The target is the Rap1a immunity protein domain-containing protein from Comamonas.

Target sequence: MKTFISILMLLACGAVAAQPAPKLNERLLRAALEDSLKDADSAKFKNIRYKPSEVGLWKMCGQVNAKNGYGAYSGFERFIGFAIKNQGEPLQYLVLSIGEAAESLCAKDGLN

Starting antibody Fv, numbered sequentially along each chain: VH: EVQLQQSGPELVKPGASVKISCKASGYDFTEHRINWMKQSPEKSLEWIGEINPETGETTDNQKFKAKATLTVDKSSSTAYMQLKSLTSEDSAVYYCARELLDYWGQGTSVTVSS VL: DIVLTQSPASLAVSLGQRATISCRASESNRLFGNKAVQWYQQKPGQPPKVLIYATKFLKSGVPARFSGSGSGTDFSLNIHPVEEDDIAMYFCQQDGVDSMTFGGGTKLEIK

None of these antibodies has been made or assayed, so every structure and outcome is a computed prediction.

## Variant 1

The first swaps are VH T59S + VL K35R + VL V97H. VH Thr59 only grazes target Lys108, to which VL Val97 hydrogen-bonds through its backbone. VL Lys35 bonds to the backbone of target Val95 and rests on Leu96.

The variant ranks far worse than the starting design, which remains the template. It yields no reliable model of the complex, so contacts cannot explain the loss.

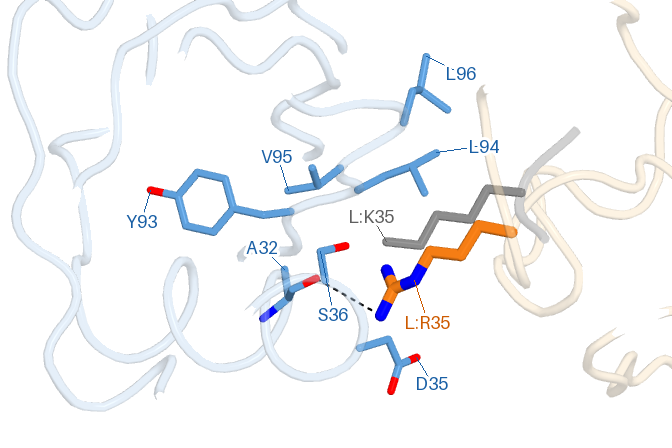
VL K35R is shown near target Leu94, Val95 and Leu96, with the old side chain gray, the new one orange and target residues blue. In every panel, a dashed line is a polar contact in that particular model; the discussion ignores those that don't recur across predictions.

## Variant 2

VH R33N + VL F57L replaces a phenylalanine lying against target Leu94 and an arginine in mixed surroundings. The arginine pairs with target Asp109 and contacts Lys108, but sits near the like charges of Lys51 and Lys59.

The pair is inferior by the score and is dropped. Its binding mode is uncertain, though both shorter side chains may give up useful contact.

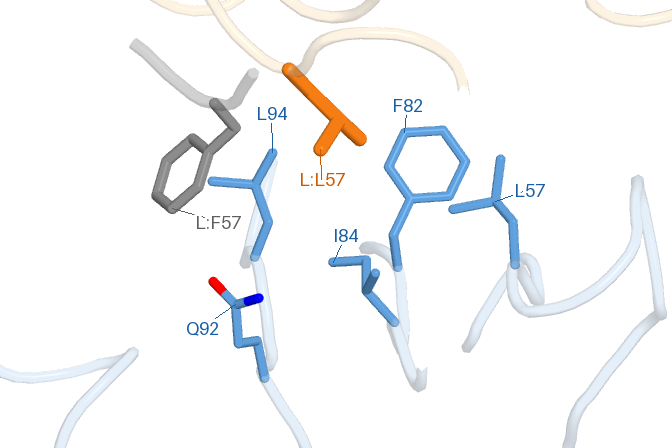
VL F57L appears beside target Phe82, Ile84 and Leu94.

## Variant 3

Next comes VH E50G + VL L31N. VH Glu50 forms a salt bridge with target Lys108, while VL Leu31 touches target Ala101 and uses its backbone to bond to Ser97.

This design ranks far worse, and the template stands. No dependable structure emerges. Glycine cannot keep the salt bridge and asparagine is more polar than leucine, so either swap could be costly.

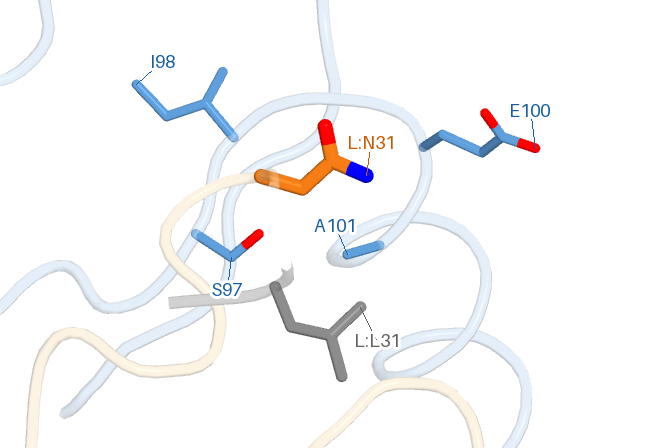
VL L31N is drawn with target Ser97 and Ala101.

## Variant 4

The swaps are VH H32Y + VL F57I + VL S60M. In CDR-H1, VH His32 merely brushes target Pro52 and Ser53. In CDR-L2, VL Phe57 meets target Leu94 and VL Ser60 hydrogen-bonds to target Asn86.

Superior by the score, this variant becomes the template. VH Tyr32 lies against target Lys51 and Pro52 and bonds to the proline's backbone. VL Ile57 reaches target Ile84 as well as Leu94, VL Met60 covers target Val55, and VL Tyr53 gains a hydrogen bond to target Glu54. Broader packing plausibly outweighs the losses, which include the salt bridge from VL Asp98 to target Lys108, but no single swap can take the credit.

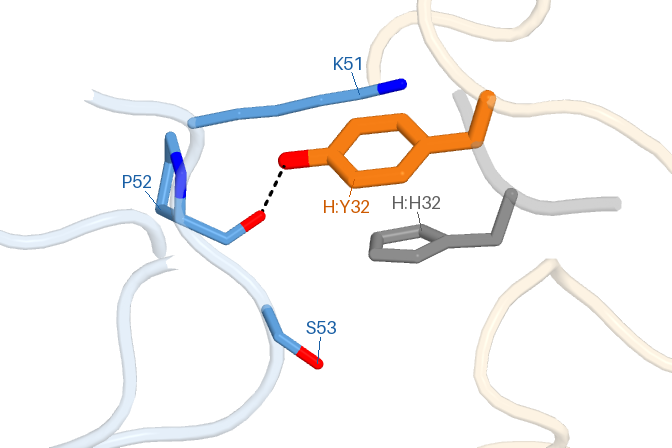
VH H32Y is shown with target Lys51, Pro52 and Ser53.

## Variant 5

VH Y27F + VH L100T alters a tyrosine with no lasting target contact and a CDR-H3 leucine that leans on target Lys59.

The result ranks far worse and is set aside. The complex cannot be modelled with confidence. Threonine may be too short and polar to cover the lysine's hydrocarbon stem, or the missing tyrosine hydroxyl may affect loop shape.

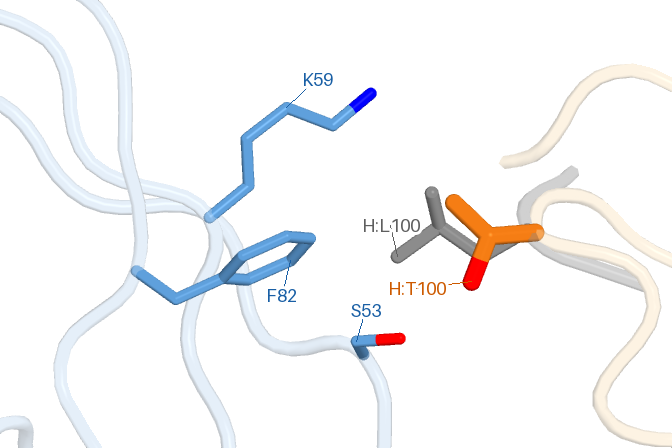
VH L100T appears near target Ser53, Lys59 and Phe82.

## Variant 6

VL K35N + VL I57K + VL M60S changes residues facing a largely hydrophobic surface. VL Lys35 lies across target Leu94 and Leu96 and bonds to the Val95 backbone. VL Ile57 contacts target Ile84 and Leu94, and VL Met60 contacts target Val55.

By the score it is far inferior, leaving the template unchanged. Its placement is unresolved, but these polar replacements probably cover that surface poorly.

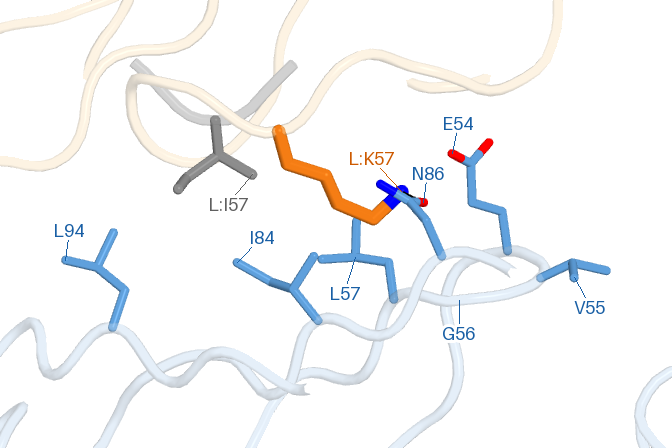
VL I57K is drawn with target Val55, Ile84 and Leu94.

## Variant 7

Two neighbors change in VH Y32F + VH R33Y. The tyrosine contacts target Lys51 and Pro52, bonding to the latter's backbone, and the arginine runs along target Lys108 and pairs with Asp109.

The variant ranks far worse and is discarded. There is no trustworthy structure to inspect, although losing a hydroxyl and a positive charge could remove two polar anchors at once.

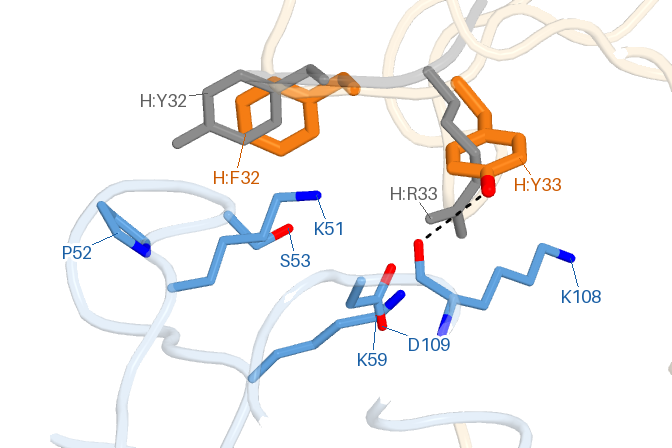
VH Y32F + VH R33Y is shown among target Lys51, Pro52, Lys108 and Asp109.

## Variant 8

In VL G33L + VL K59R, the outgoing glycine has no persistent partner on the target, and the lysine rests against target Glu54.

This pair ranks better and joins the template. VL Leu33 settles against target Leu96 and Ser97, taking over Leu96 from VL Phe32 and VL Lys35. VL Arg59 adds a salt bridge to target Glu54, and VL Asp98 regains its bridge to target Lys108. New nonpolar contact and better charge pairing may both contribute.

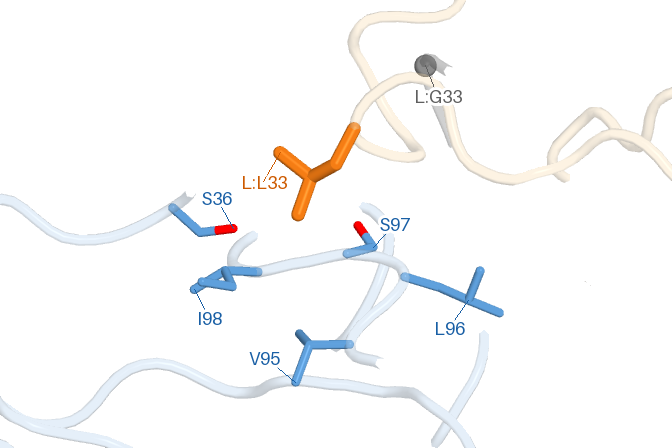
VL G33L appears beside target Val95, Leu96 and Ser97.

## Variant 9

VH D102A + VL M60N replaces a CDR-H3 aspartate hydrogen-bonded to target Ser53 and a methionine touching target Val55 and Asn86.

The design is superior by the score, and both swaps are carried forward. VH Ala102 just skims target Glu54, VL Asn60 stays against target Asn86, and VH Arg98 recovers a bond to the backbone of target Ser53. The aspartate lies near target Glu54 in the starting model, so relief of repulsion is a plausible reason, though neither swap is tested alone.

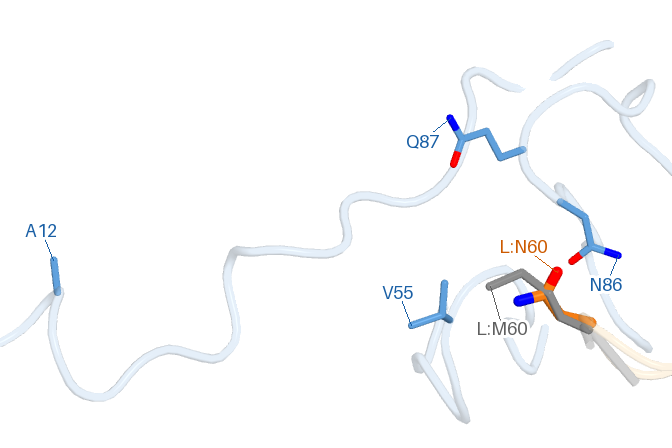
VL M60N is drawn near target Val55, Asn86 and Gln87.

## Variant 10

Here the swaps are VL R30K + VL N60M + VL V97Y. VL Arg30 has no regular target partner, VL Asn60 touches target Asn86, and VL Val97 sits on target Ala101.

The combination ranks worse and is not kept. VL Lys30 remains unengaged, VL Met60 again reaches target Val55, and VL Tyr97 hydrogen-bonds to target Ser104. The salt bridge from VL Asp98 to target Lys108 disappears. Added contacts evidently need not help, and undoing part of the previous change may contribute to the decline.

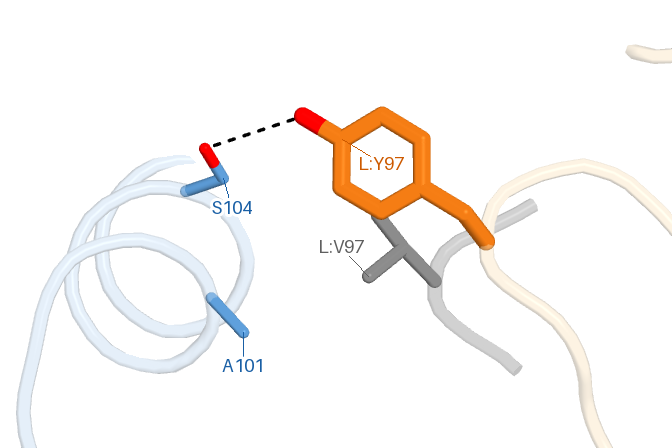
VL V97Y is shown with target Ala101 and Ser104.

## Variant 11

VL L31Y + VL V97Y puts tyrosines in place of two residues that contact target Ala101. The backbone of VL Leu31 also bonds to target Ser97.

The ranking is about level, so the template stays. VL Tyr31 keeps the backbone bond, and VL Tyr97 shifts onto target Ser104 and Leu105. VL Asp98 again loses its salt bridge, suggesting that this loss alone does not explain variant 10.

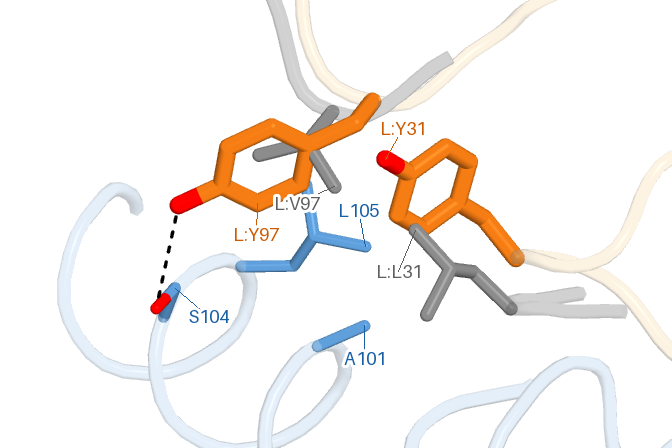
VL L31Y + VL V97Y appears with target Ala101, Ser104 and Leu105.

## Variant 12

VH E50R + VL F32N + VL V97T changes the glutamate paired with target Lys108, the phenylalanine spanning target Leu96 and Leu105, and the valine on target Ala101.

Far inferior by the score, the variant is dropped. VL Thr97 preserves its contact, but VH Arg50 finds no stable partner and VL Asn32 hardly reaches target Leu96. VH Glu99 also loses its bridge to target Lys51. Charge reversal beside a lysine and loss of aromatic packing are the likeliest causes.

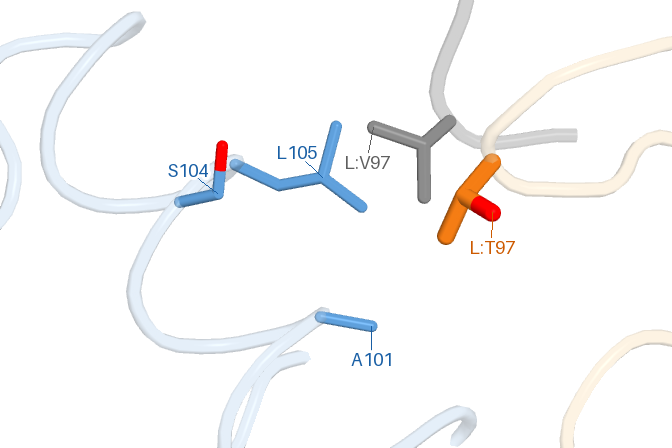
VL V97T is drawn beside target Ala101, Ser104 and Leu105.

## Variant 13

The next set is VH R98Y + VL L31F + VL N60Q. VH Arg98 bonds to the backbone of target Ser53, VL Leu31 engages target Ser97 and Ala101, and VL Asn60 meets target Asn86.

It ranks about the same as the template, which is retained. All these contacts survive, while VH Tyr98 adds packing against target Ser53 and VL Gln60 bonds to the backbone of target Gln87. These positions seem tolerant when their existing interactions are preserved.

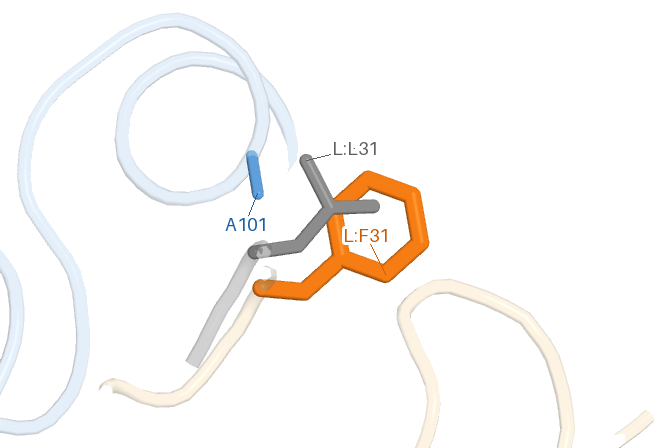
VL L31F is shown next to target Ala101.

## Variant 14

VH R33H + VL L33K + VL T55L replaces the arginine at target Lys108 and Asp109, the leucine along target Val95 to Ser97, and a threonine without sustained target contact.

The score is essentially unchanged, and the template holds. VH His33 still touches target Lys108, but neither VL Lys33 nor VL Leu55 engages the target. Histidine sheds like-charge repulsion along with the salt bridge, and new packing by VL Phe32 and VL Lys35 may compensate for the missing leucine.

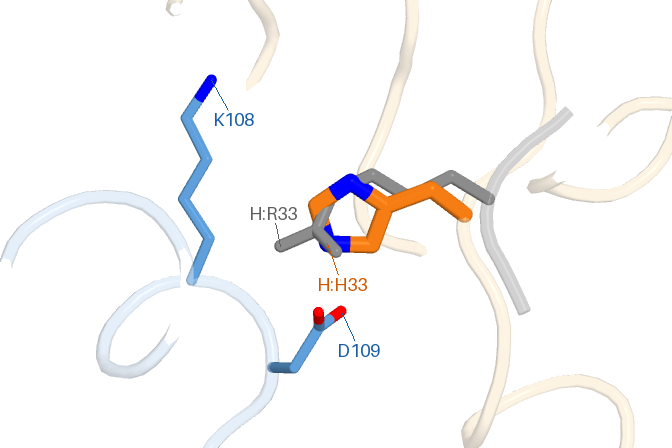
VH R33H appears with target Lys108 and Asp109.

## Variant 15

VH R33H + VL N60S removes the same arginine from target Lys108 and Asp109, this time also shortening the asparagine beside target Asn86.

This version ranks worse and is left behind. VH His33 only grazes target Lys108, and VL Ser60 scarcely meets target Val55 and Asn86. Since histidine is tolerated in variant 14, suspicion falls on the serine, although the differing companion swaps prevent a firm assignment.

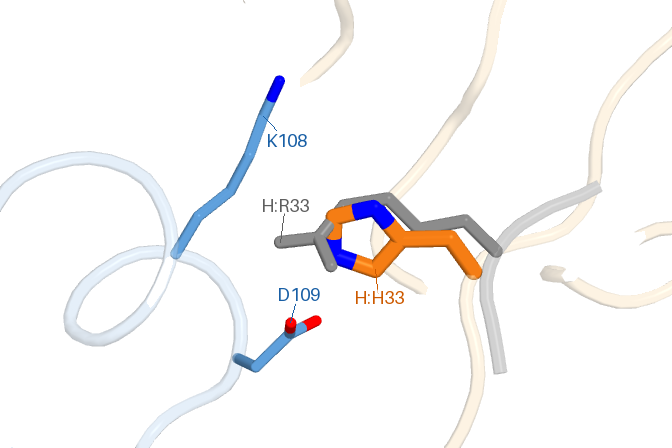
VH R33H is drawn near target Lys108 and Asp109.

## Variant 16

In VH E99Q + VL R59E, the outgoing glutamate bridges target Lys51 and Lys59 while lying near Asp109. The outgoing arginine pairs with target Glu54.

The variant is far inferior by the score and does not replace the template. No convincing bound arrangement is predicted. Neutralizing one charge and turning the other against a target glutamate probably spoils the electrostatic match.

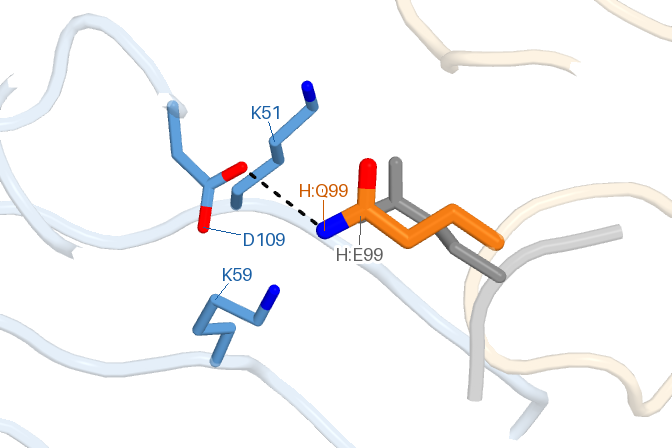
VH E99Q is shown among target Lys51, Lys59 and Asp109.

## Variant 17

VH Y103W + VL Y53N exchanges two tyrosines that press against target Glu54. VL Tyr53, a framework residue, also hydrogen-bonds to that glutamate and touches target Leu57.

The pair ranks far worse and is not adopted. VH Trp103 contacts target Ser53 and Glu54, whereas VL Asn53 loses target Glu54 and only brushes Leu57. VL Asn60 also parts from target Asn86. Loss of the VL tyrosine seems the likelier cause, though the bulkier tryptophan may share responsibility.

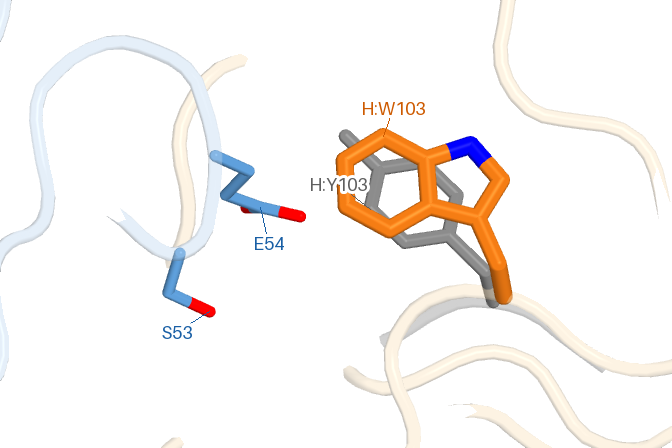
VH Y103W appears beside target Ser53 and Glu54.

## The final design

The best design overall is variant 9, which carries VH H32Y + VH D102A + VL G33L + VL F57I + VL K59R + VL S60N relative to the start. It ranks far better than the starting antibody, and its interface is predicted with moderate confidence.

Final sequence: VH: EVQLQQSGPELVKPGASVKISCKASGYDFTEYRINWMKQSPEKSLEWIGEINPETGETTDNQKFKAKATLTVDKSSSTAYMQLKSLTSEDSAVYYCARELLAYWGQGTSVTVSS VL: DIVLTQSPASLAVSLGQRATISCRASESNRLFLNKAVQWYQQKPGQPPKVLIYATKILRNGVPARFSGSGSGTDFSLNIHPVEEDDIAMYFCQQDGVDSMTFGGGTKLEIK

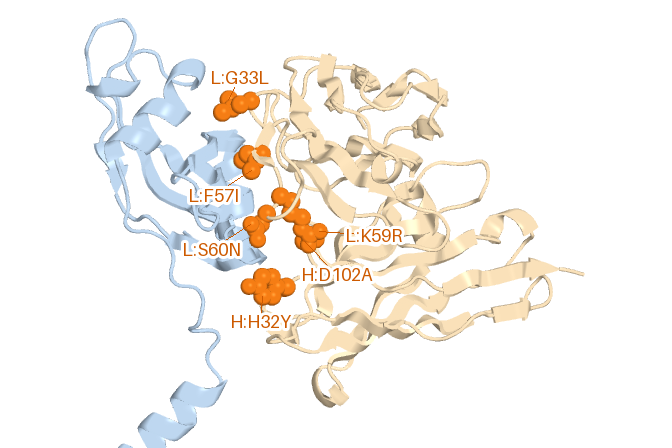
The whole final complex shows the target in pale blue and the binder in pale orange, with side chains that differ from the start as orange spheres.

## What the target favors

The predictions favor matched charges: acids at VH 50 and VH 99 for target Lys108, Lys51 and Lys59, and a base at VL 59 for target Glu54. Around that glutamate they also favor tyrosine at VL 53 and a small neutral residue at VH 102.

The preferred packing uses tyrosine at VH 32 against target Pro52, leucine at VH 100 against target Lys59 and Phe82, phenylalanine at VL 32 across target Leu96 and Leu105, and isoleucine at VL 57 on target Ile84 and Leu94. Lysine at VL 35 reaches the backbone of target Val95, and an amide at VL 60 suits target Asn86. VL 31 and VH 98 appear to accept aromatic residues.

Because swaps always come in groups, these assignments remain inferences. The predictions weigh most heavily against designs that remove or reverse the charges at VH 50, VH 99 and VL 59, or put small polar side chains at VH 100, VL 32 or VL 53.